Client: A lysine on one of my target's helices is ringed by four side chains from my starting binder. The target is a Chryseobacterium-group protein containing an extracellular endo-alpha-(1->5)-L-arabinanase C-terminal domain, and the binder is a 68-residue minibinder.

Target: MYFLNDEKISCSCLFFHLSIFSFSQITSSQIIGNWKVVKILNEIGNQDLANGFESAIFKFDNNFDFTLKSSNDNPLFSKIESMTKNTKWKIDSLKNKIRIGTKKDNYSTIFIEVEQKNERVIFHLIESDIKLEMMKL

Starting binder: EEEEEEEEERRRRRRRRRRIVERIIEILMVIFDIAMELTSNDDDRRALYRAFYVFVLAAIKLARRRAR

Backbone model:
């Protein structure tokens, strides 16, 4: 009886672990497209940045071109949009991060950790610690 | 009464610090706009915009630590 309980618990943990691992990997086909920010999940600490991200679209082209655009006409956020001009995207070797940049800067302009929780997709912008709930258009 | 005065003074300091941070960001925008006029290629401009963003984030983080 005790061994059967231990084996059942171990199998359940292994199955759960495999399910988590499966959900944490991302592919290019999952990322390609336009992603709209639905909600900012944590406090940004500046209203102009928050306003920009609230109306932002992250575009990942099938040619690996990246663009960030917001419908908020905001001088502060406009500089962030300009930072991403003429950048590319690629999936990191860890398969749960997107690197944005150029070959010259080793794709270091923006790092996005992608999380999926309960069918929600979250982009975690590593440098700023900004967490965004996303919806693929 | 003295607790109310201390709490109000803390609120005034937080508001003042927030305004200082906003002023710093405005100054940063001017400085980096000028620096952009001095650059001629996309890689240098991108690096300047990234540096600008890093300074903005640093100012915000500093203000949040002090407010705690």
């Amino acid at each position: 009886m005790y061994f059967l309980n231990d084996e059942k618990i171990s199998c359940s943990c292994l199955f759960f672990h495999l399910s988590i691992f499966s959900f944490s990997q991302i592919t290019s086909s999952q990322i390609i497209g336009n992603w709209k920010v639905v909600k900012i999940l944590n406090e940004i600490g500046n209203q102009d940045l928050a306003n920009g991200f609230e109306s932002a679209i992250f575009k990942f082209d099938n040619n690996f071109d990246f663009t960030l655009k917001s419908s908020n006409d905001n001088p502060l956020f406009s500089k962030i949009e300009s930072m991403t001009k003429n950048t590319k995207w690629k999936i990191d070797s860890l398969k749960n991060k997107i690197r944005i940049g150029t070959k010259k800067d080793n794709y270091s302009t923006i790092f996005i950790e992608v999380e999926q929780k309960n069918e929600r997709v979250i982009f975690h912008l590593i440098e700023s610690d900004i967490k965004l709930e996303m919806m693929k258009l | 009464e003295e607790e109310e005065e201390e709490e109000e003074e803390r609120r005034r300091r937080r508001r003042r610090r927030r305004r200082i941070v906003e002023r710093i960001i405005e100054i940063l925008m001017v400085i980096f706009d000028i620096a952009m006029e001095l650059t001629s290629n996309d890689d240098d401009r991108r690096a300047l915009y990234r540096a600008f963003y890093v300074f903005v984030l640093a100012a915000i983080k500093l203000a949040r630590r002090r407010a705690r």

Consultant: That is target K79, met by M29 and D33 on binder helix 1 and Y49 and F52 on helix 2. Every structure and binding effect here is computed, not measured.

Client: What about F52I/V56I on helix 2? F52 rests on target L76 and K79, while V56 grazes L76.

Consultant: Computed binding goes down sharply, leaving no reliable pose. Two beta-branched isoleucines may fit poorly where a flat ring and a smaller valine sit.

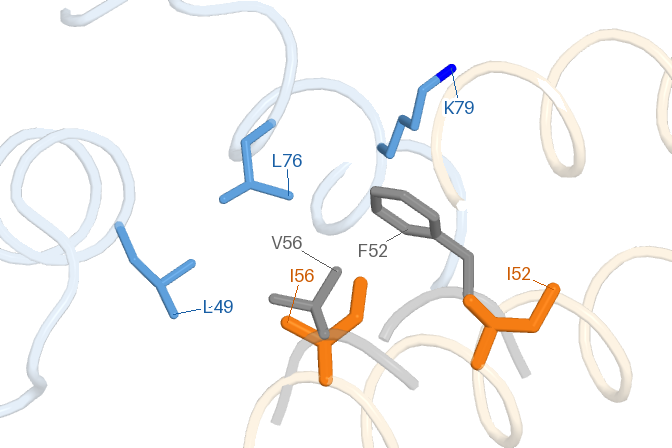
F52I/V56I near target L76 and K79, with old side chains gray, new ones orange and target residues blue. The close-ups each come from a single predicted structure, whose polar contacts are dashed; only those that persist from model to model count as bonds in the text.

Client: And Y49D/I60Q? Binder Y49 lies against target K79, S82 and M83, and I60 against loop residues G45 and N46.

Consultant: This variant is far less likely to bind, by the model, and its placement is uncertain. Both mutations make packing residues more polar, so either could be responsible.

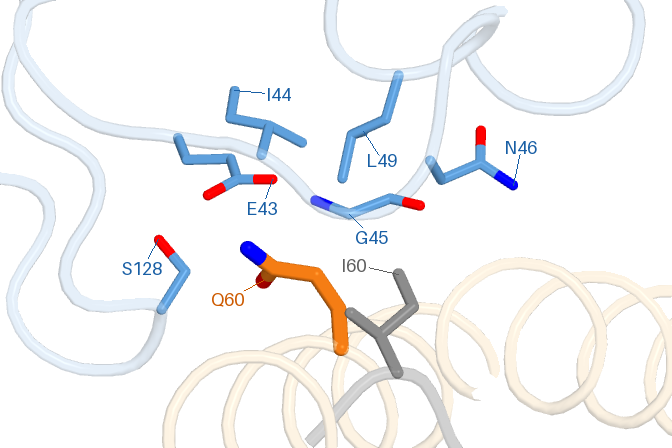
I60Q beside target I44, G45, N46 and L49.

Client: M29R/R46Q? M29 contacts target P75, L76 and K79, and binder R46 hydrogen-bonds to the target's K85 backbone.

Consultant: It underperforms in silico. Q46 finds the target's M83 backbone instead, while R29 keeps only K79, probably trading nonpolar contact for repulsion between positive charges.

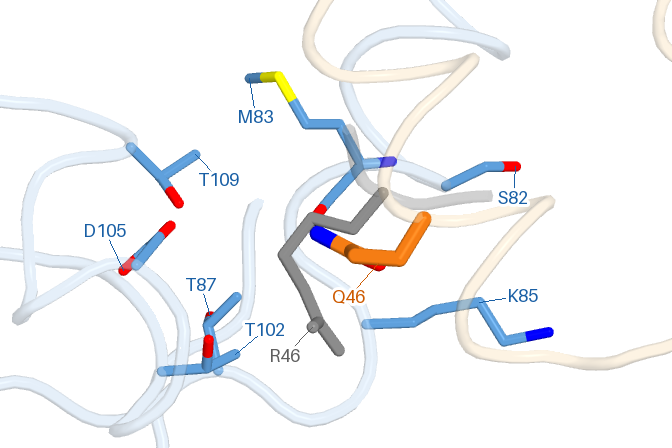
R46Q near target M83 and K85.

Client: F52Y/Y53V? F52 covers target L76 and K79, and binder Y53 covers target I80 and M83.

Consultant: The calculation disfavors it. Both replacements keep those partners, but binder M29 loses target L76 and D33 loses its salt bridge to K79. The pair may unsettle the neighboring helix.

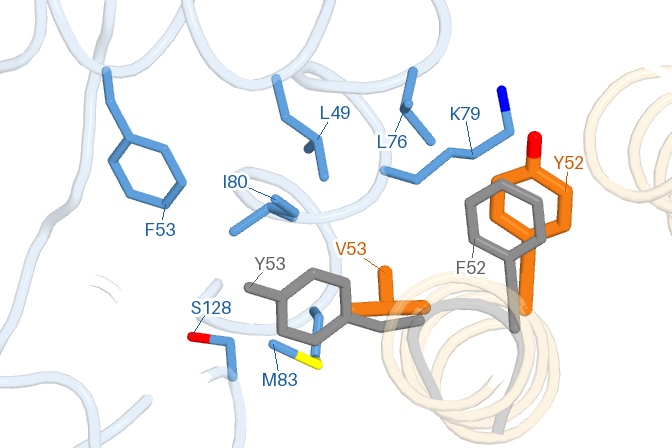
F52Y/Y53V facing target L76, K79, I80 and M83.

Client: D43T? Binder D43 forms a salt bridge with target K104.

Consultant: Predicted binding is essentially unchanged, so the start remains the running best. Threonine hydrogen-bonds to the same lysine and binder R46 gains polar contacts, which may compensate.

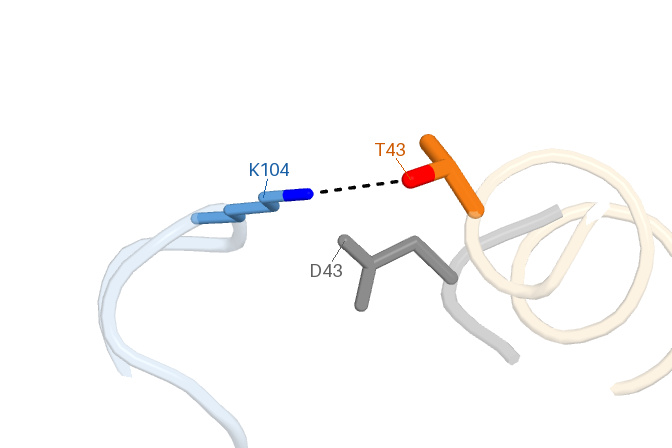
D43T next to target K104.

Client: R50Y/I60Y? R50 touches target M83 and the S108 backbone, and I60 meets target G45 and N46.

Consultant: It underperforms badly in silico, with no dependable pose. A rigid ring may crowd either site, but the two effects cannot be separated.

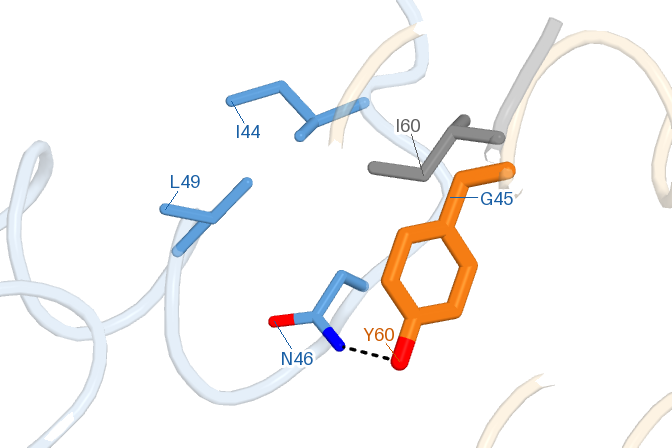
I60Y by target I44, G45, N46 and L49.

Client: L57M? This helix 2 leucine leans on target S128.

Consultant: Predicted binding is improved, making this the running best. Methionine keeps S128 and adds target L49, suggesting that a longer, flexible chain reaches nonpolar surface that leucine misses.

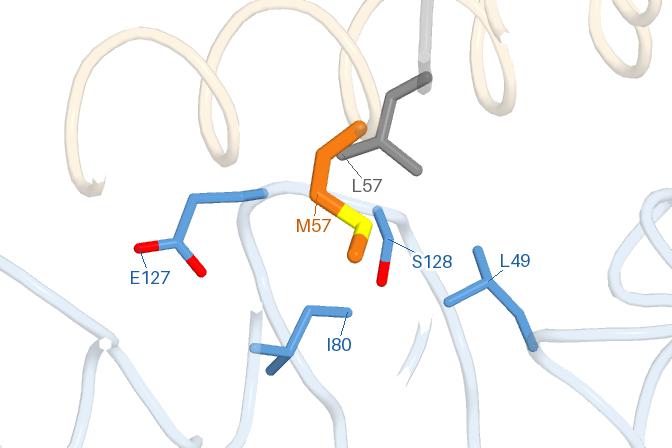
L57M among target L49, E127 and S128.

Client: Then M57Y, replacing that contact with target L49 and S128?

Consultant: Computed binding goes down. Tyrosine touches target S128 and I130 but loses L49, so shape seems to matter more than bulk. M57 stays.

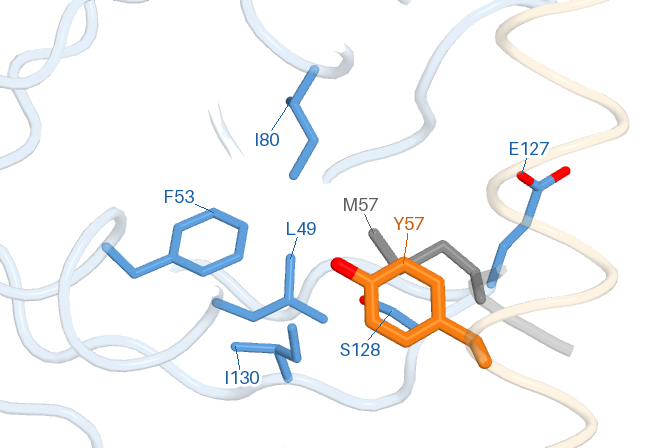
M57Y near target L49, S128 and I130.

Client: V54K/R64N? V54 has no stable partner, while R64 now touches target E43 and bonds to the I44 and S128 backbones.

Consultant: The calculation favors it, and both mutations carry forward. K54 forms a salt bridge with target E127 and hydrogen-bonds to the S108 and T109 backbones; N64 bonds to the target's E43 and G45 backbones. The lysine's new contacts plausibly help, though it is not isolated here.

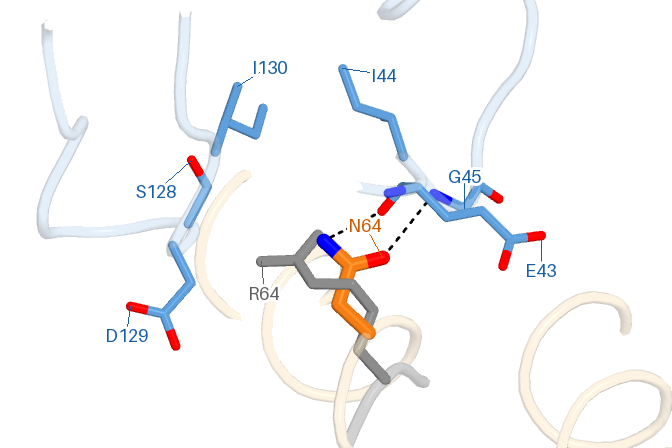
R64N alongside target E43, I44 and G45.

Client: K54N/A58Q? K54 links target S108, T109 and E127, and A58 just brushes E127.

Consultant: Predicted binding is reduced. Q58 bonds to the target's E127 backbone, but N54 hardly reaches that residue. Asparagine is probably too short, and it lacks the charge.

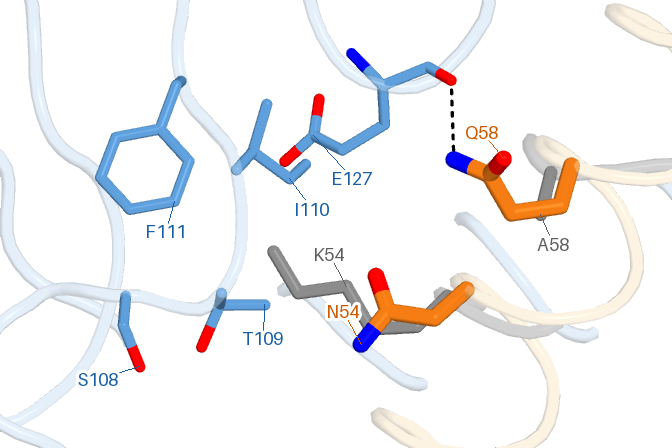
K54N/A58Q near target S108, T109 and E127.

Client: I60V? I60 now contacts target I44, N46, L49, S128 and I130.

Consultant: Computed binding holds about level, and I60 stays. Valine retains only target L49 and I130, hinting that a small nonpolar contact suffices.

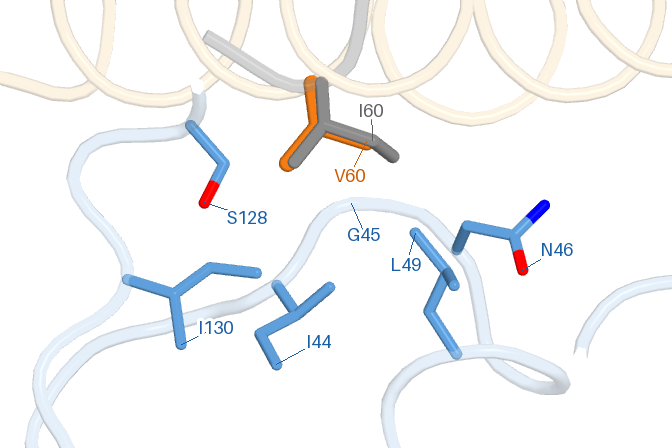
I60V among target I44, N46, L49 and I130.

Client: R50K/Y53R? R50 engages target D105, S108 and T109, while binder Y53 lies on target I80, M83, I110 and E127.

Consultant: It is less likely to bind, by the model, and the pose moves. R53 pairs with target E127 but leaves the nonpolar residues, and K50 keeps only S108. The new salt bridge apparently cannot offset those losses.

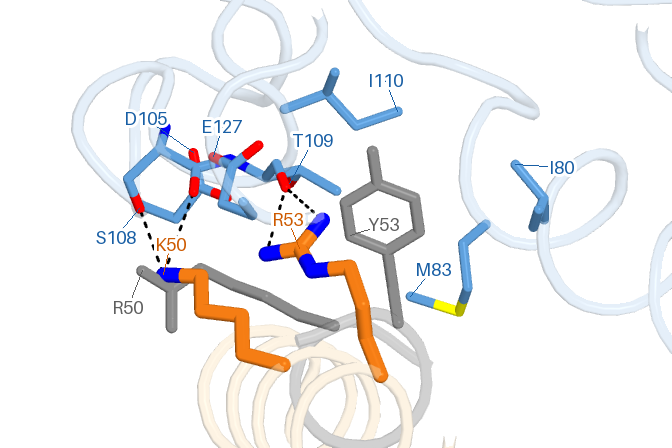
R50K/Y53R near target I80, M83, D105 and E127.

Client: F32P/R50K? F32 on helix 1 rests on target K79, and R50 has those same partners.

Consultant: The calculation strongly disfavors it. K50 holds target D105, S108 and T109, and P32 still touches K79, but binder D33 loses its salt bridge. Proline may distort the helix here, though the lysine could contribute.

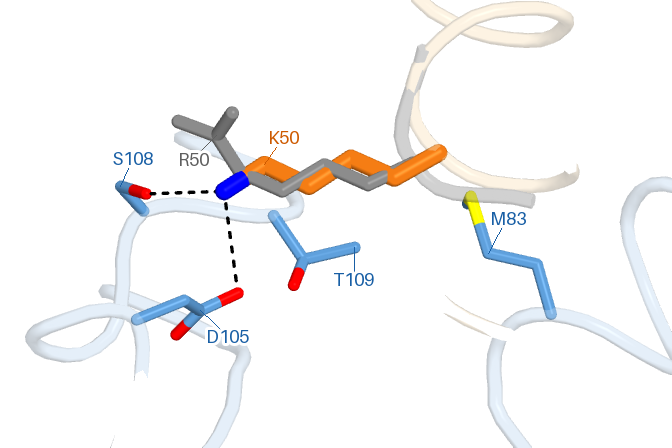
R50K beside target D105, S108 and T109.

Client: R18V/R46Y? R18 pairs with target E43 and touches G45, and binder R46 bonds to the target's K85 backbone.

Consultant: It outperforms in silico and becomes the running best. Y46 lies against target M83, T87 and T102 and hydrogen-bonds to D105 and T109. V18 keeps target G45, while binder R14 takes over the salt bridge. Tyrosine's ring and hydroxyl seem suited to this mixed surface, although V18 may share the credit.

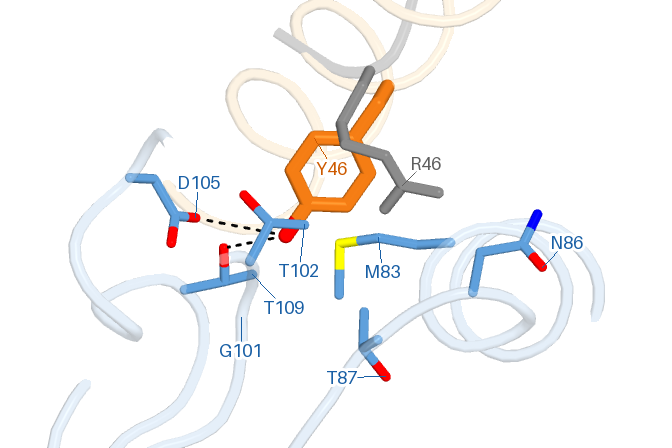
R46Y among target M83, T87, T102, D105 and T109.

Client: F32Y/Y46Q? F32 touches target K79, and Y46 has the contacts you describe.

Consultant: Predicted binding is reduced. Y32 still meets target K79, but Q46 keeps only T102, making the missing ring and hydroxyl the likelier cause.

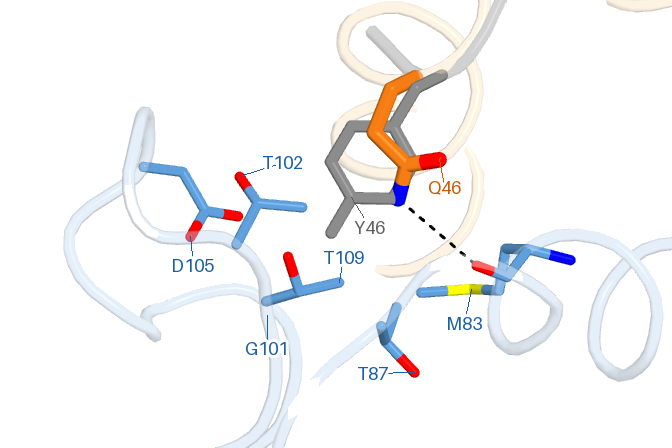
Y46Q near target M83, T102 and T109.

Client: K54E/M57Y? K54 holds target S108, T109 and E127, and M57 now touches target L49, F53, E127 and S128.

Consultant: Computed binding goes down steeply. E54 has no lasting contact, perhaps repelled by target E127. Y57 keeps target L49 and S128 and adds I80 and I130, but it is already disfavored alone, so both mutations may cost.

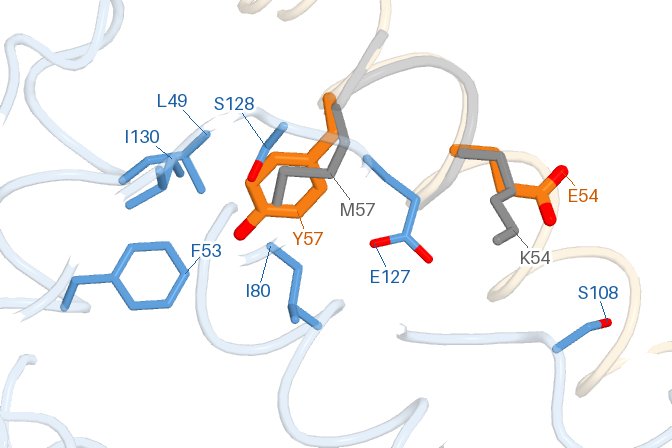
K54E/M57Y near target L49, I80, E127 and I130.

Client: E22N/V30P on helix 1? E22 skims target G45 and N46, and V30 has no regular partner.

Consultant: This is more likely to bind, by the model, and both mutations join the running best. N22 hydrogen-bonds to target N46 and the G45 backbone, a plausible fit for a short amide. P30 makes no steady contact, so its role is unexplained.

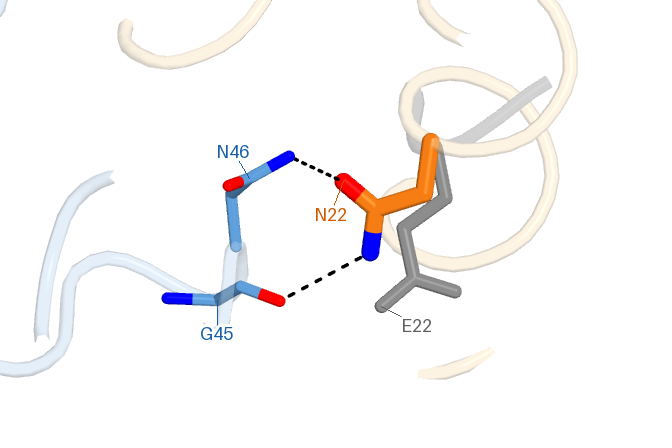
E22N beside target G45 and N46.

Client: A58G? The alanine only grazes target E127.

Consultant: Predicted binding is roughly unchanged, and A58 stays. Glycine grazes the same residue, so the methyl group seems to add little.

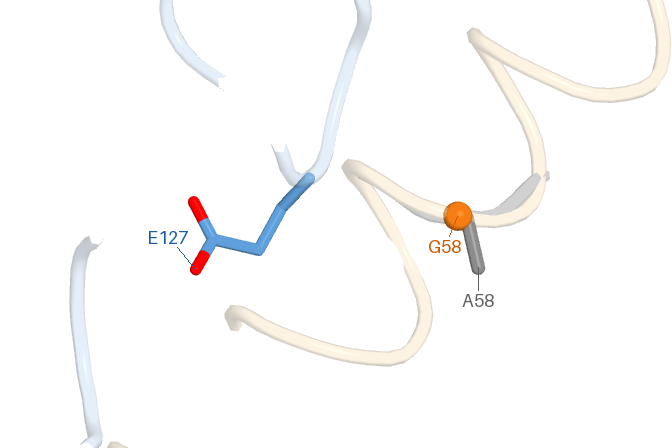
A58G next to target E127.

Client: Which design comes out best overall?

Consultant: The one carrying R18V/E22N/V30P/R46Y/V54K/L57M/R64N. Its predicted binding is far better than the start's, with a confidently modelled interface.

Final binder: EEEEEEEEERRRRRRRRVRIVNRIIEILMPIFDIAMELTSNDDDRYALYRAFYKFVMAAIKLANRRAR

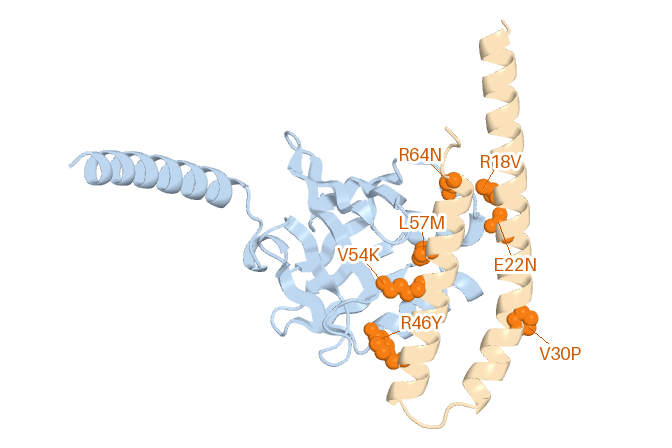
The whole final complex, with the target pale blue, the binder pale orange and side chains that differ from the start as orange spheres.

Client: What does this target want from a binder?

Consultant: The predictions favor nonpolar and aromatic cover over target L76, K79, I80 and M83, supplied by binder M29, F32, Y49, F52 and Y53, with D33 meeting the lysine's charge. Flexible methionine at binder 57 suits target L49, and position 60 accepts isoleucine or valine.

Around target D105, S108, T109 and E127, they favor tyrosine at binder 46, arginine at 50 and lysine at 54. Binder asparagines at 22 and 64 hydrogen-bond to the target loop around G45. Binder 43 and 58 tolerate the changes tried.

They disfavor tyrosine at binder 57. Judging from paired mutations, they also argue against positive charge at 29, proline at 32, an acidic or short side chain at 54, large or polar residues at 60, and removing the rings at 46, 49, 52 or 53.